Mutational analysis of a minibinder against a Vibrio WGR domain-containing protein

The target was a WGR domain-containing protein from Vibrio.

Target sequence, possibly a single domain: MIIAYRKDTRYYALSLERDMFNWCVCKSYGGTYGRAEHRRKKPFDDFSSAFDYFESEHERRLKRGYHIIE

Starting binder sequence: MRALLIYSVVVGDFRARAYLEEDGVRFIITRDGSTLYFSIENSDEAQEELAAYLADPPDAERFFIFLIRIFLSLQ

Backbone model:
Amino acid sequence: MIIAYRKDTRYYALSLERDMFNWCVCKSYGGTYGRAEHRRKKPFDDFSSAFDYFESEHERRLKRGYHIIE
Amino acid sequence: MRALLIYSVVVGDFRARAYLEEDGVRFIITRDGSTLYFSIENSDEAQEELAAYLADPPDAERFFIFLIRIFLSLQ
């Protein structure tokens, strides 16, 4: 499950995924020009913990002025 | 159709459904004429874990309220 965000020239993507071992929350972000994509992946022991983190990261993006674009 | 309905709820104007599919779980949020889809691709084991999570009413309610909030943000 992926949510994409935008704030001015910045873009952010937050995903809730399952790999071979864990539920993971992935964060990707970058700008429009000359900016390398940064990616972070955080594993969790169960879905509940992963979703708690995912929801909290989503709320933080909104609080910091990002808008959902998809 | 190869999807299995595992959860359904109506909250105000919203209808929220979850379907088990071959390689994941699909979530469908509808309100009047508008529809929003989400998917989580996962293994059979992960689908069982997700289904068990959604079988607990407080957890399912929280999860679908979150999806409804995403729906509203895209309007």

All structures and binding effects described here were computed, and none was measured.

Variant 1, A46Y/Y53N/F63V, was predicted to bind much more weakly than the starting design. Binder F63 had rested against target M1, F47 and F51, and the smaller valine no longer reached M1. N53 lost the tyrosine's contacts with target F47 and S48, while Y46 met target M20 in place of R18 and W23. The binder shifted, and its E49 lost a hydrogen bond to target W23. Removing two aromatic rings while adding bulk elsewhere probably spoiled the fit. The starting sequence remained the working design.

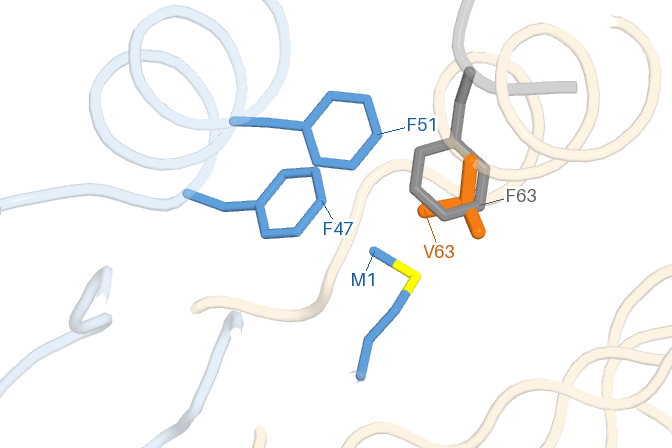
F63V beside target M1, F47 and F51, with the old side chain in gray, the new one in orange and target residues in blue. Only one of the repeated predictions is pictured each time, with dashes for its possible hydrogen bonds; the text goes by what most predictions agree on, which may be fewer bonds.

Variant 2, N42A/R62K/I70V, was predicted to bind more tightly and became the working design. In a binder loop, A42 gave up the asparagine's contacts with target R18 and W23. In helix 2, K62 kept the salt bridge to target D52, lost the one to E55 and lay against F51, while V70 retained target I3 but not H58 or I68. The lysine's aliphatic stem may have suited the aromatic face of F51, but the contacts, mostly losses, did not clearly explain the gain.

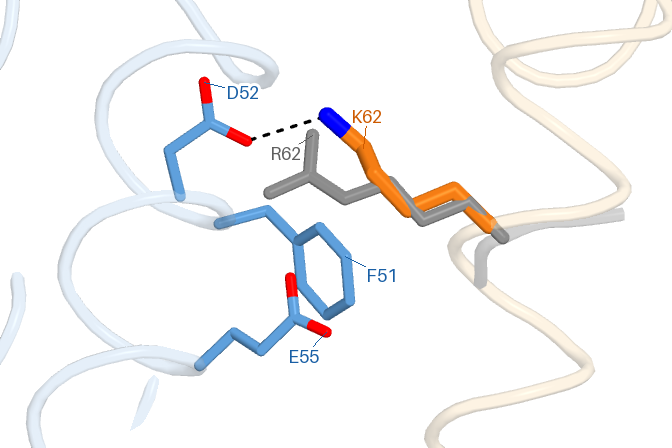
R62K with target F51, D52 and E55.

Variant 3 added S39E/A46V/E49Q to this design and was predicted to bind more weakly. Binder E49 had formed a salt bridge with target R18 and hydrogen bonds with W23 and the F47 backbone, whereas glutamine only grazed R18 and W23. E39 preserved the backbone hydrogen bond to target M1, and V46 still met target R18 and W23. The lost polar contacts were the most visible change, but the new charge at 39 or the branched side chain at 46 could equally have been responsible.

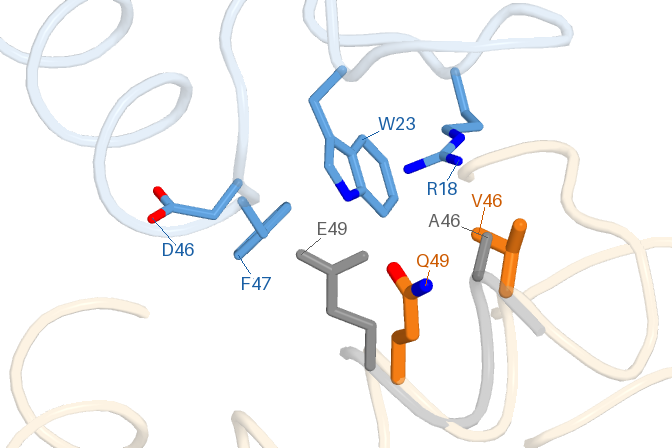
E49Q and A46V with target R18, W23, D46 and F47.

For variant 4, I40E/Y53L, predicted binding was much weaker. No reliable binding pose emerged, so the new contacts were unknown. I40, on binder strand 4, had sat against target M1 and W23, and Y53, on helix 1, against target F47 and S48. Burying a carboxylate beside methionine and tryptophan would be costly, which made I40E a plausible cause, although the loss of the tyrosine may have contributed.

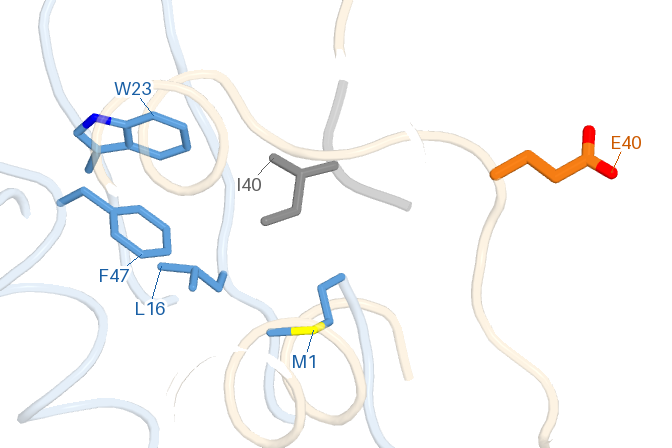
I40E laid onto the working design's pose, with target M1, L16, W23 and F47.

Variant 5, S39Y/L50M/Y53V, was predicted to bind more weakly than the working design. Y39 kept the main-chain hydrogen bond to target M1, and M50 touched target W23 and F47 as leucine had. V53 still reached target F47 but lost S48. Valine offers less surface than tyrosine and is less favorable in a helix, either of which may have mattered, though its effect was not isolated.

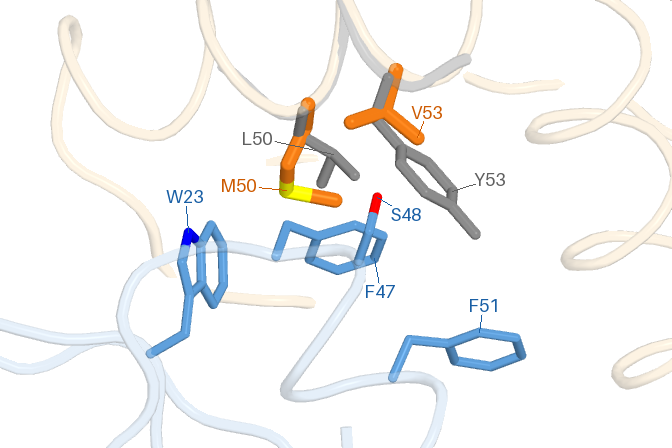
L50M and Y53V with target W23, F47, S48 and F51.

With F38E/L50I, variant 6 was predicted to bind far more weakly, and it could not be placed on the target with confidence. Binder F38 had covered target M1 from strand 4, and L50 had contacted target W23 and F47. Isoleucine preserved the hydrophobic character of position 50, whereas glutamate put a charge where a ring had met the methionine. F38E therefore seemed the likelier cause.

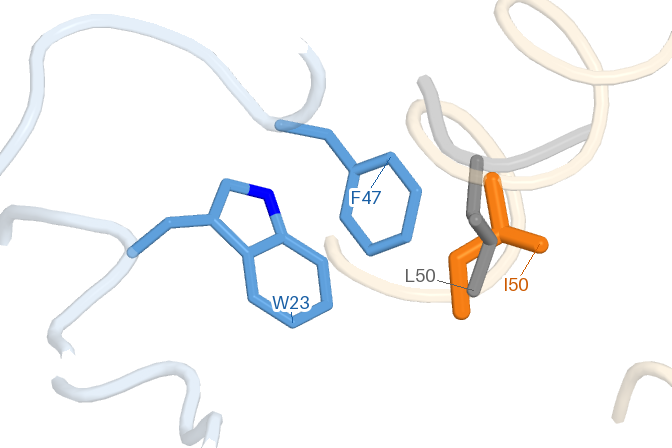
L50I with target W23 and F47.

Variant 7 carried F63Y/L74M and was predicted to bind more weakly. Both helix 2 positions kept their target partners: M1, F47 and F51 for Y63, and I68 and E70 for M74. The contacts thus did not explain the decline. A hydroxyl group in nonpolar surroundings, or the greater flexibility of methionine, could have carried a cost.

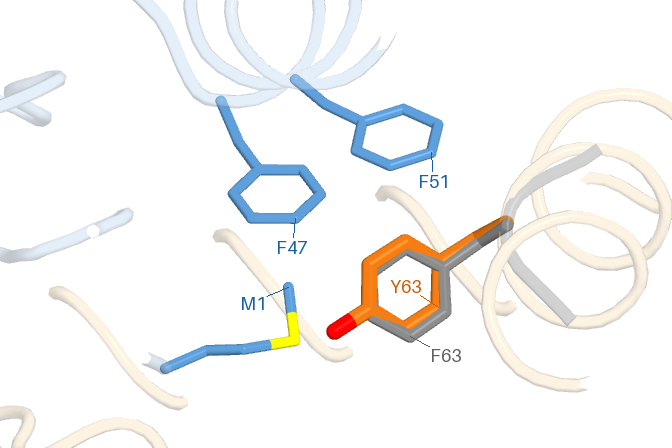
F63Y with target M1, F47 and F51.

Variant 8 carried E49A/L50I and was predicted to bind more tightly. A49 only brushed target W23, giving up the glutamate's salt bridge to target R18 and its hydrogen bonds. I50 stayed against target W23 and F47, while binder F38 gained contact with target I3 and binder I40 with target F47. Closer hydrophobic packing may have outweighed polar bonds that barely repaid the cost of stripping water from the glutamate. The result also suggested that variant 3 had not suffered from the missing salt bridge alone, and it strengthened the case against F38E in variant 6. Both mutations entered the working design.

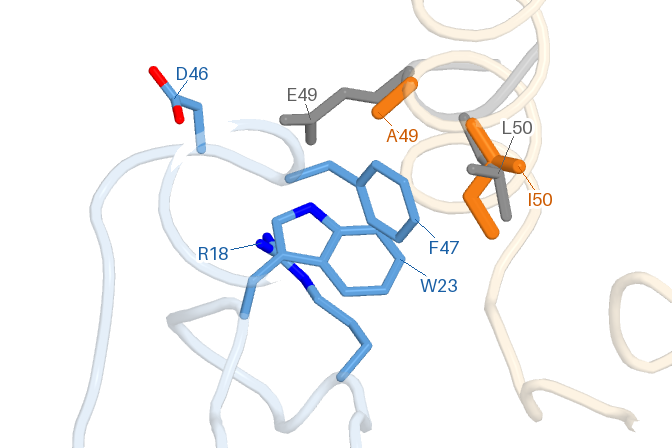
E49A and L50I with target R18, W23, D46 and F47.

Variant 9, F38R/A46V, was predicted to bind much more weakly than the updated working design, and its position on the target was uncertain. Binder F38 had lain against target M1 and I3, a nonpolar patch probably as ill suited to arginine as to glutamate. A46 had fitted against target R18 and W23, where valine, also present in variant 3, may have added a penalty.

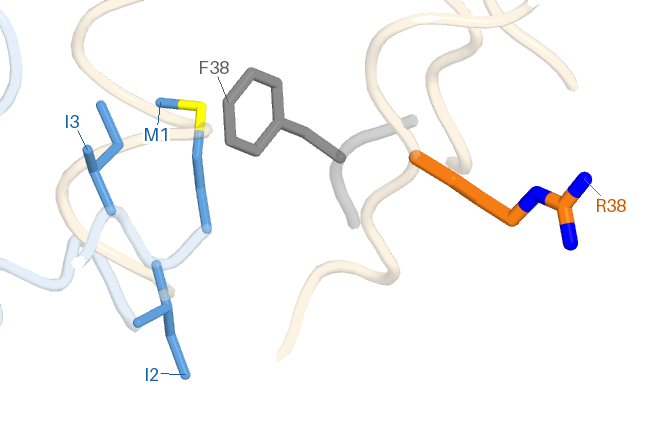
F38R laid onto the working design's pose, with target M1, I2 and I3.

The mutations A46W/K62F/F63H in variant 10 led to far weaker predicted binding, with no dependable model of the complex. K62F removed the charge that had paired with target D52. F63H put a smaller, more polar ring at the position that had met target M1, F47 and F51, and A46W introduced a bulky indole where a methyl group had adjoined target R18 and W23. Any of the three could have been damaging.

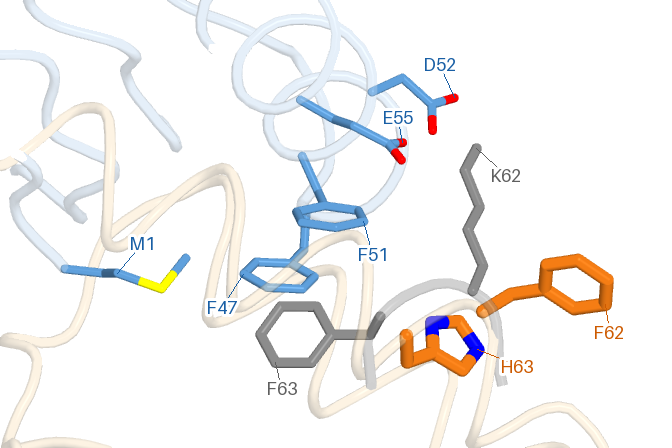
F63H and K62F laid onto the working design's pose, with target M1, F47, F51, D52 and E55.

Variant 11, A46E/K62R/L74F, was predicted to bind much more weakly. Yet E46 added a salt bridge to target R18, R62 paired with both target D52 and E55, and F74 reached target I69 as well as I68 and E70. The lysine's packing against target F51 was lost, but the contacts did not account for so large a decline. As in variants 2 and 8, the design with more salt bridges was the less favored one.

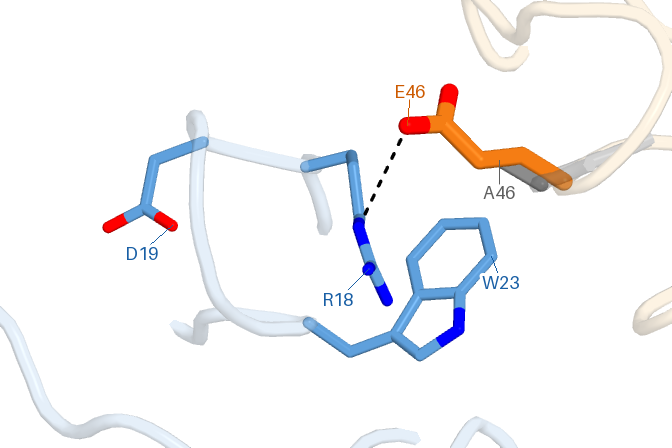
A46E with target R18, D19 and W23.

Variant 12 introduced E41M/I50F/F66H and was predicted to bind far more weakly, without settling into a credible pose. Binder F66 had been surrounded by target I3, F51, F54, E55 and H58, and histidine probably filled this largely hydrophobic site poorly. Phenylalanine at 50 may also have crowded target W23 and F47. Binder E41 had made only marginal contact with target R18, so its replacement seemed a less likely cause.

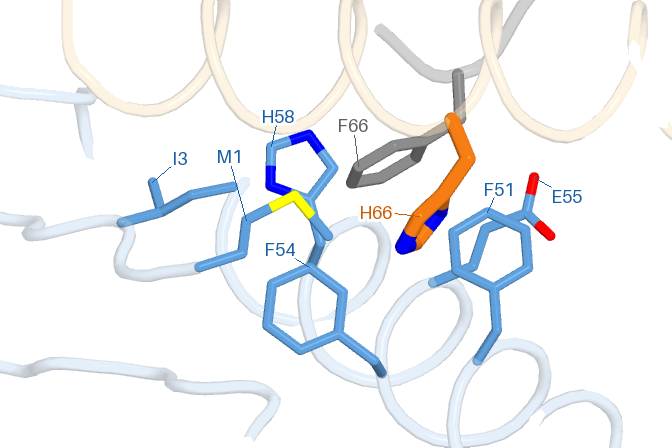
F66H laid onto the working design's pose, with target M1, I3, F51, F54, E55 and H58.

For variant 13, F38R/Q47K, the prediction was much weaker binding, and the arrangement of the complex was unresolved. Q47, in binder helix 1, had made no consistent contact with the target. This pointed more directly to the loss of the F38 ring from target M1 and I3, although an indirect effect of the lysine could not be excluded.

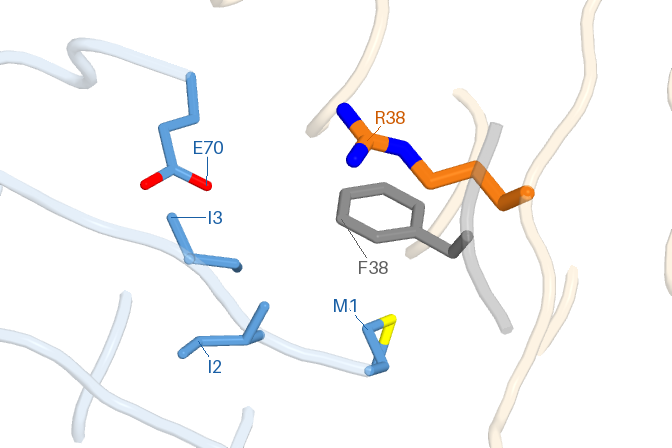
F38R with target M1, I2, I3 and E70.

Variant 14, A46F/F63W, was predicted to bind much more weakly and yielded no trustworthy pose. Both mutations enlarged nonpolar side chains, one facing target R18 and W23 and the other target M1, F47 and F51. Hydrophobicity alone was apparently insufficient, and one or both sites may have lacked room for the added bulk.

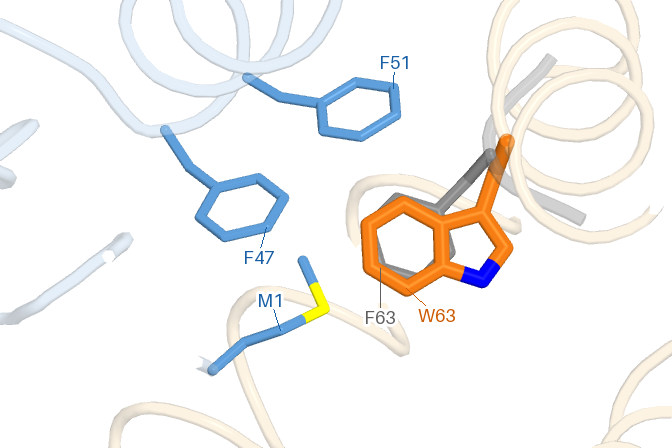
F63W with target M1, F47 and F51.

With F38R/L72D, variant 15 was predicted to bind far more weakly, and its contacts could not be reliably assigned. Binder L72 had no lasting contact with the target, although aspartate there might have destabilized helix 2. F38R had now given the same outcome alongside three different mutations, supporting the inference that target M1 and I3 needed a nonpolar partner.

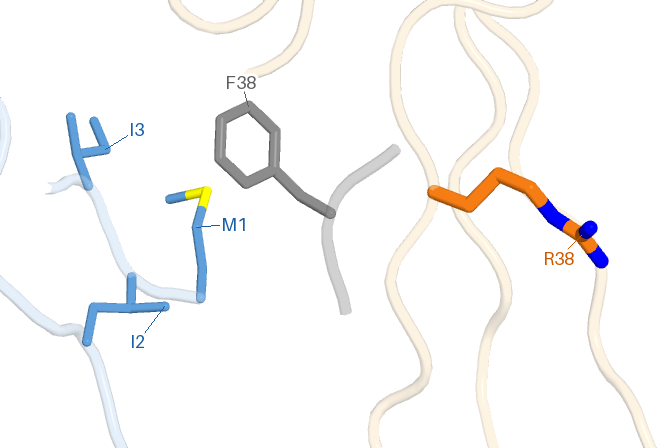
F38R with target M1, I2 and I3.

Variant 16, I6V/S73G, was predicted to bind much more weakly. G73 lost the serine's contact with target I68, while position 6, on binder strand 1, made no steady contact with the target in either form. Elsewhere, binder F38 parted from target I3, and binder K62 gained a salt bridge to target E55. Glycine may have loosened the end of helix 2, or valine may have altered the binder's internal packing, but these modest contact changes did not fully explain the drop.

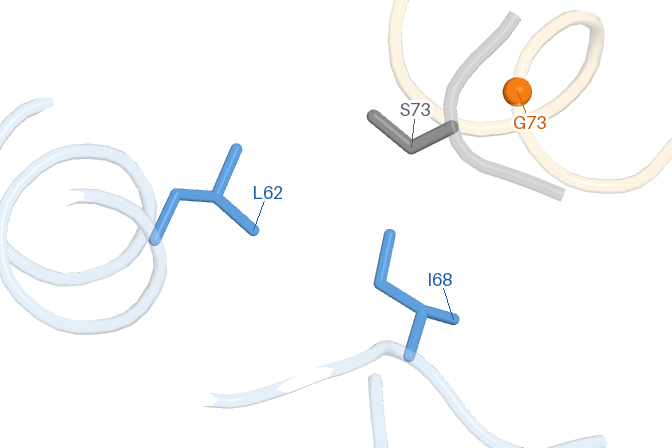
S73G with target L62 and I68.

The best design overall was variant 8, which differed from the starting design by N42A/E49A/L50I/R62K/I70V. It was predicted to bind more tightly than the start, and its interface was modelled with confidence.

Final binder sequence: MRALLIYSVVVGDFRARAYLEEDGVRFIITRDGSTLYFSIEASDEAQEAIAAYLADPPDAEKFFIFLIRVFLSLQ

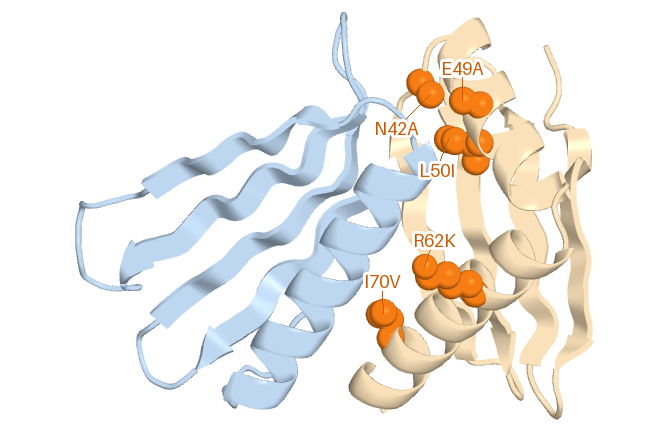
The whole final complex, with the target in pale blue, the binder in pale orange and side chains that differ from the start as orange spheres.

Taken together, the predictions favored a binder that covered the target's hydrophobic surface at M1, I3, W23, F47 and F51 with closely fitting nonpolar side chains. On strand 4, this meant F38 against target M1 and I3, and I40 against target M1, L16, W23 and F47, on either side of the backbone hydrogen bond from S39 to target M1. On helix 1, it meant a small A46 beside target R18 and W23, an aliphatic I50 on target W23 and F47, and an aromatic Y53 on target F47 and S48, with alanine sufficient at 49. On helix 2, F63 and F66 supplied the aromatic packing around target F51, K62 paired with target D52, V70 met target I3, and S73 and L74 rested on the target loop at I68.

The predictions disfavored designs with a charge at binder position 38 or 40, anything larger than alanine at 46, a smaller nonaromatic residue at 53, histidine at 66, glycine at 73, or any tested replacement of F63. Because mutations were always combined, these preferences remained inferences, with the strongest support for keeping position 38 nonpolar. Extra salt bridges to target R18 or E55 did not accompany tighter predicted binding, and the predictions favored preserving the hydrophobic fit over adding charged pairs.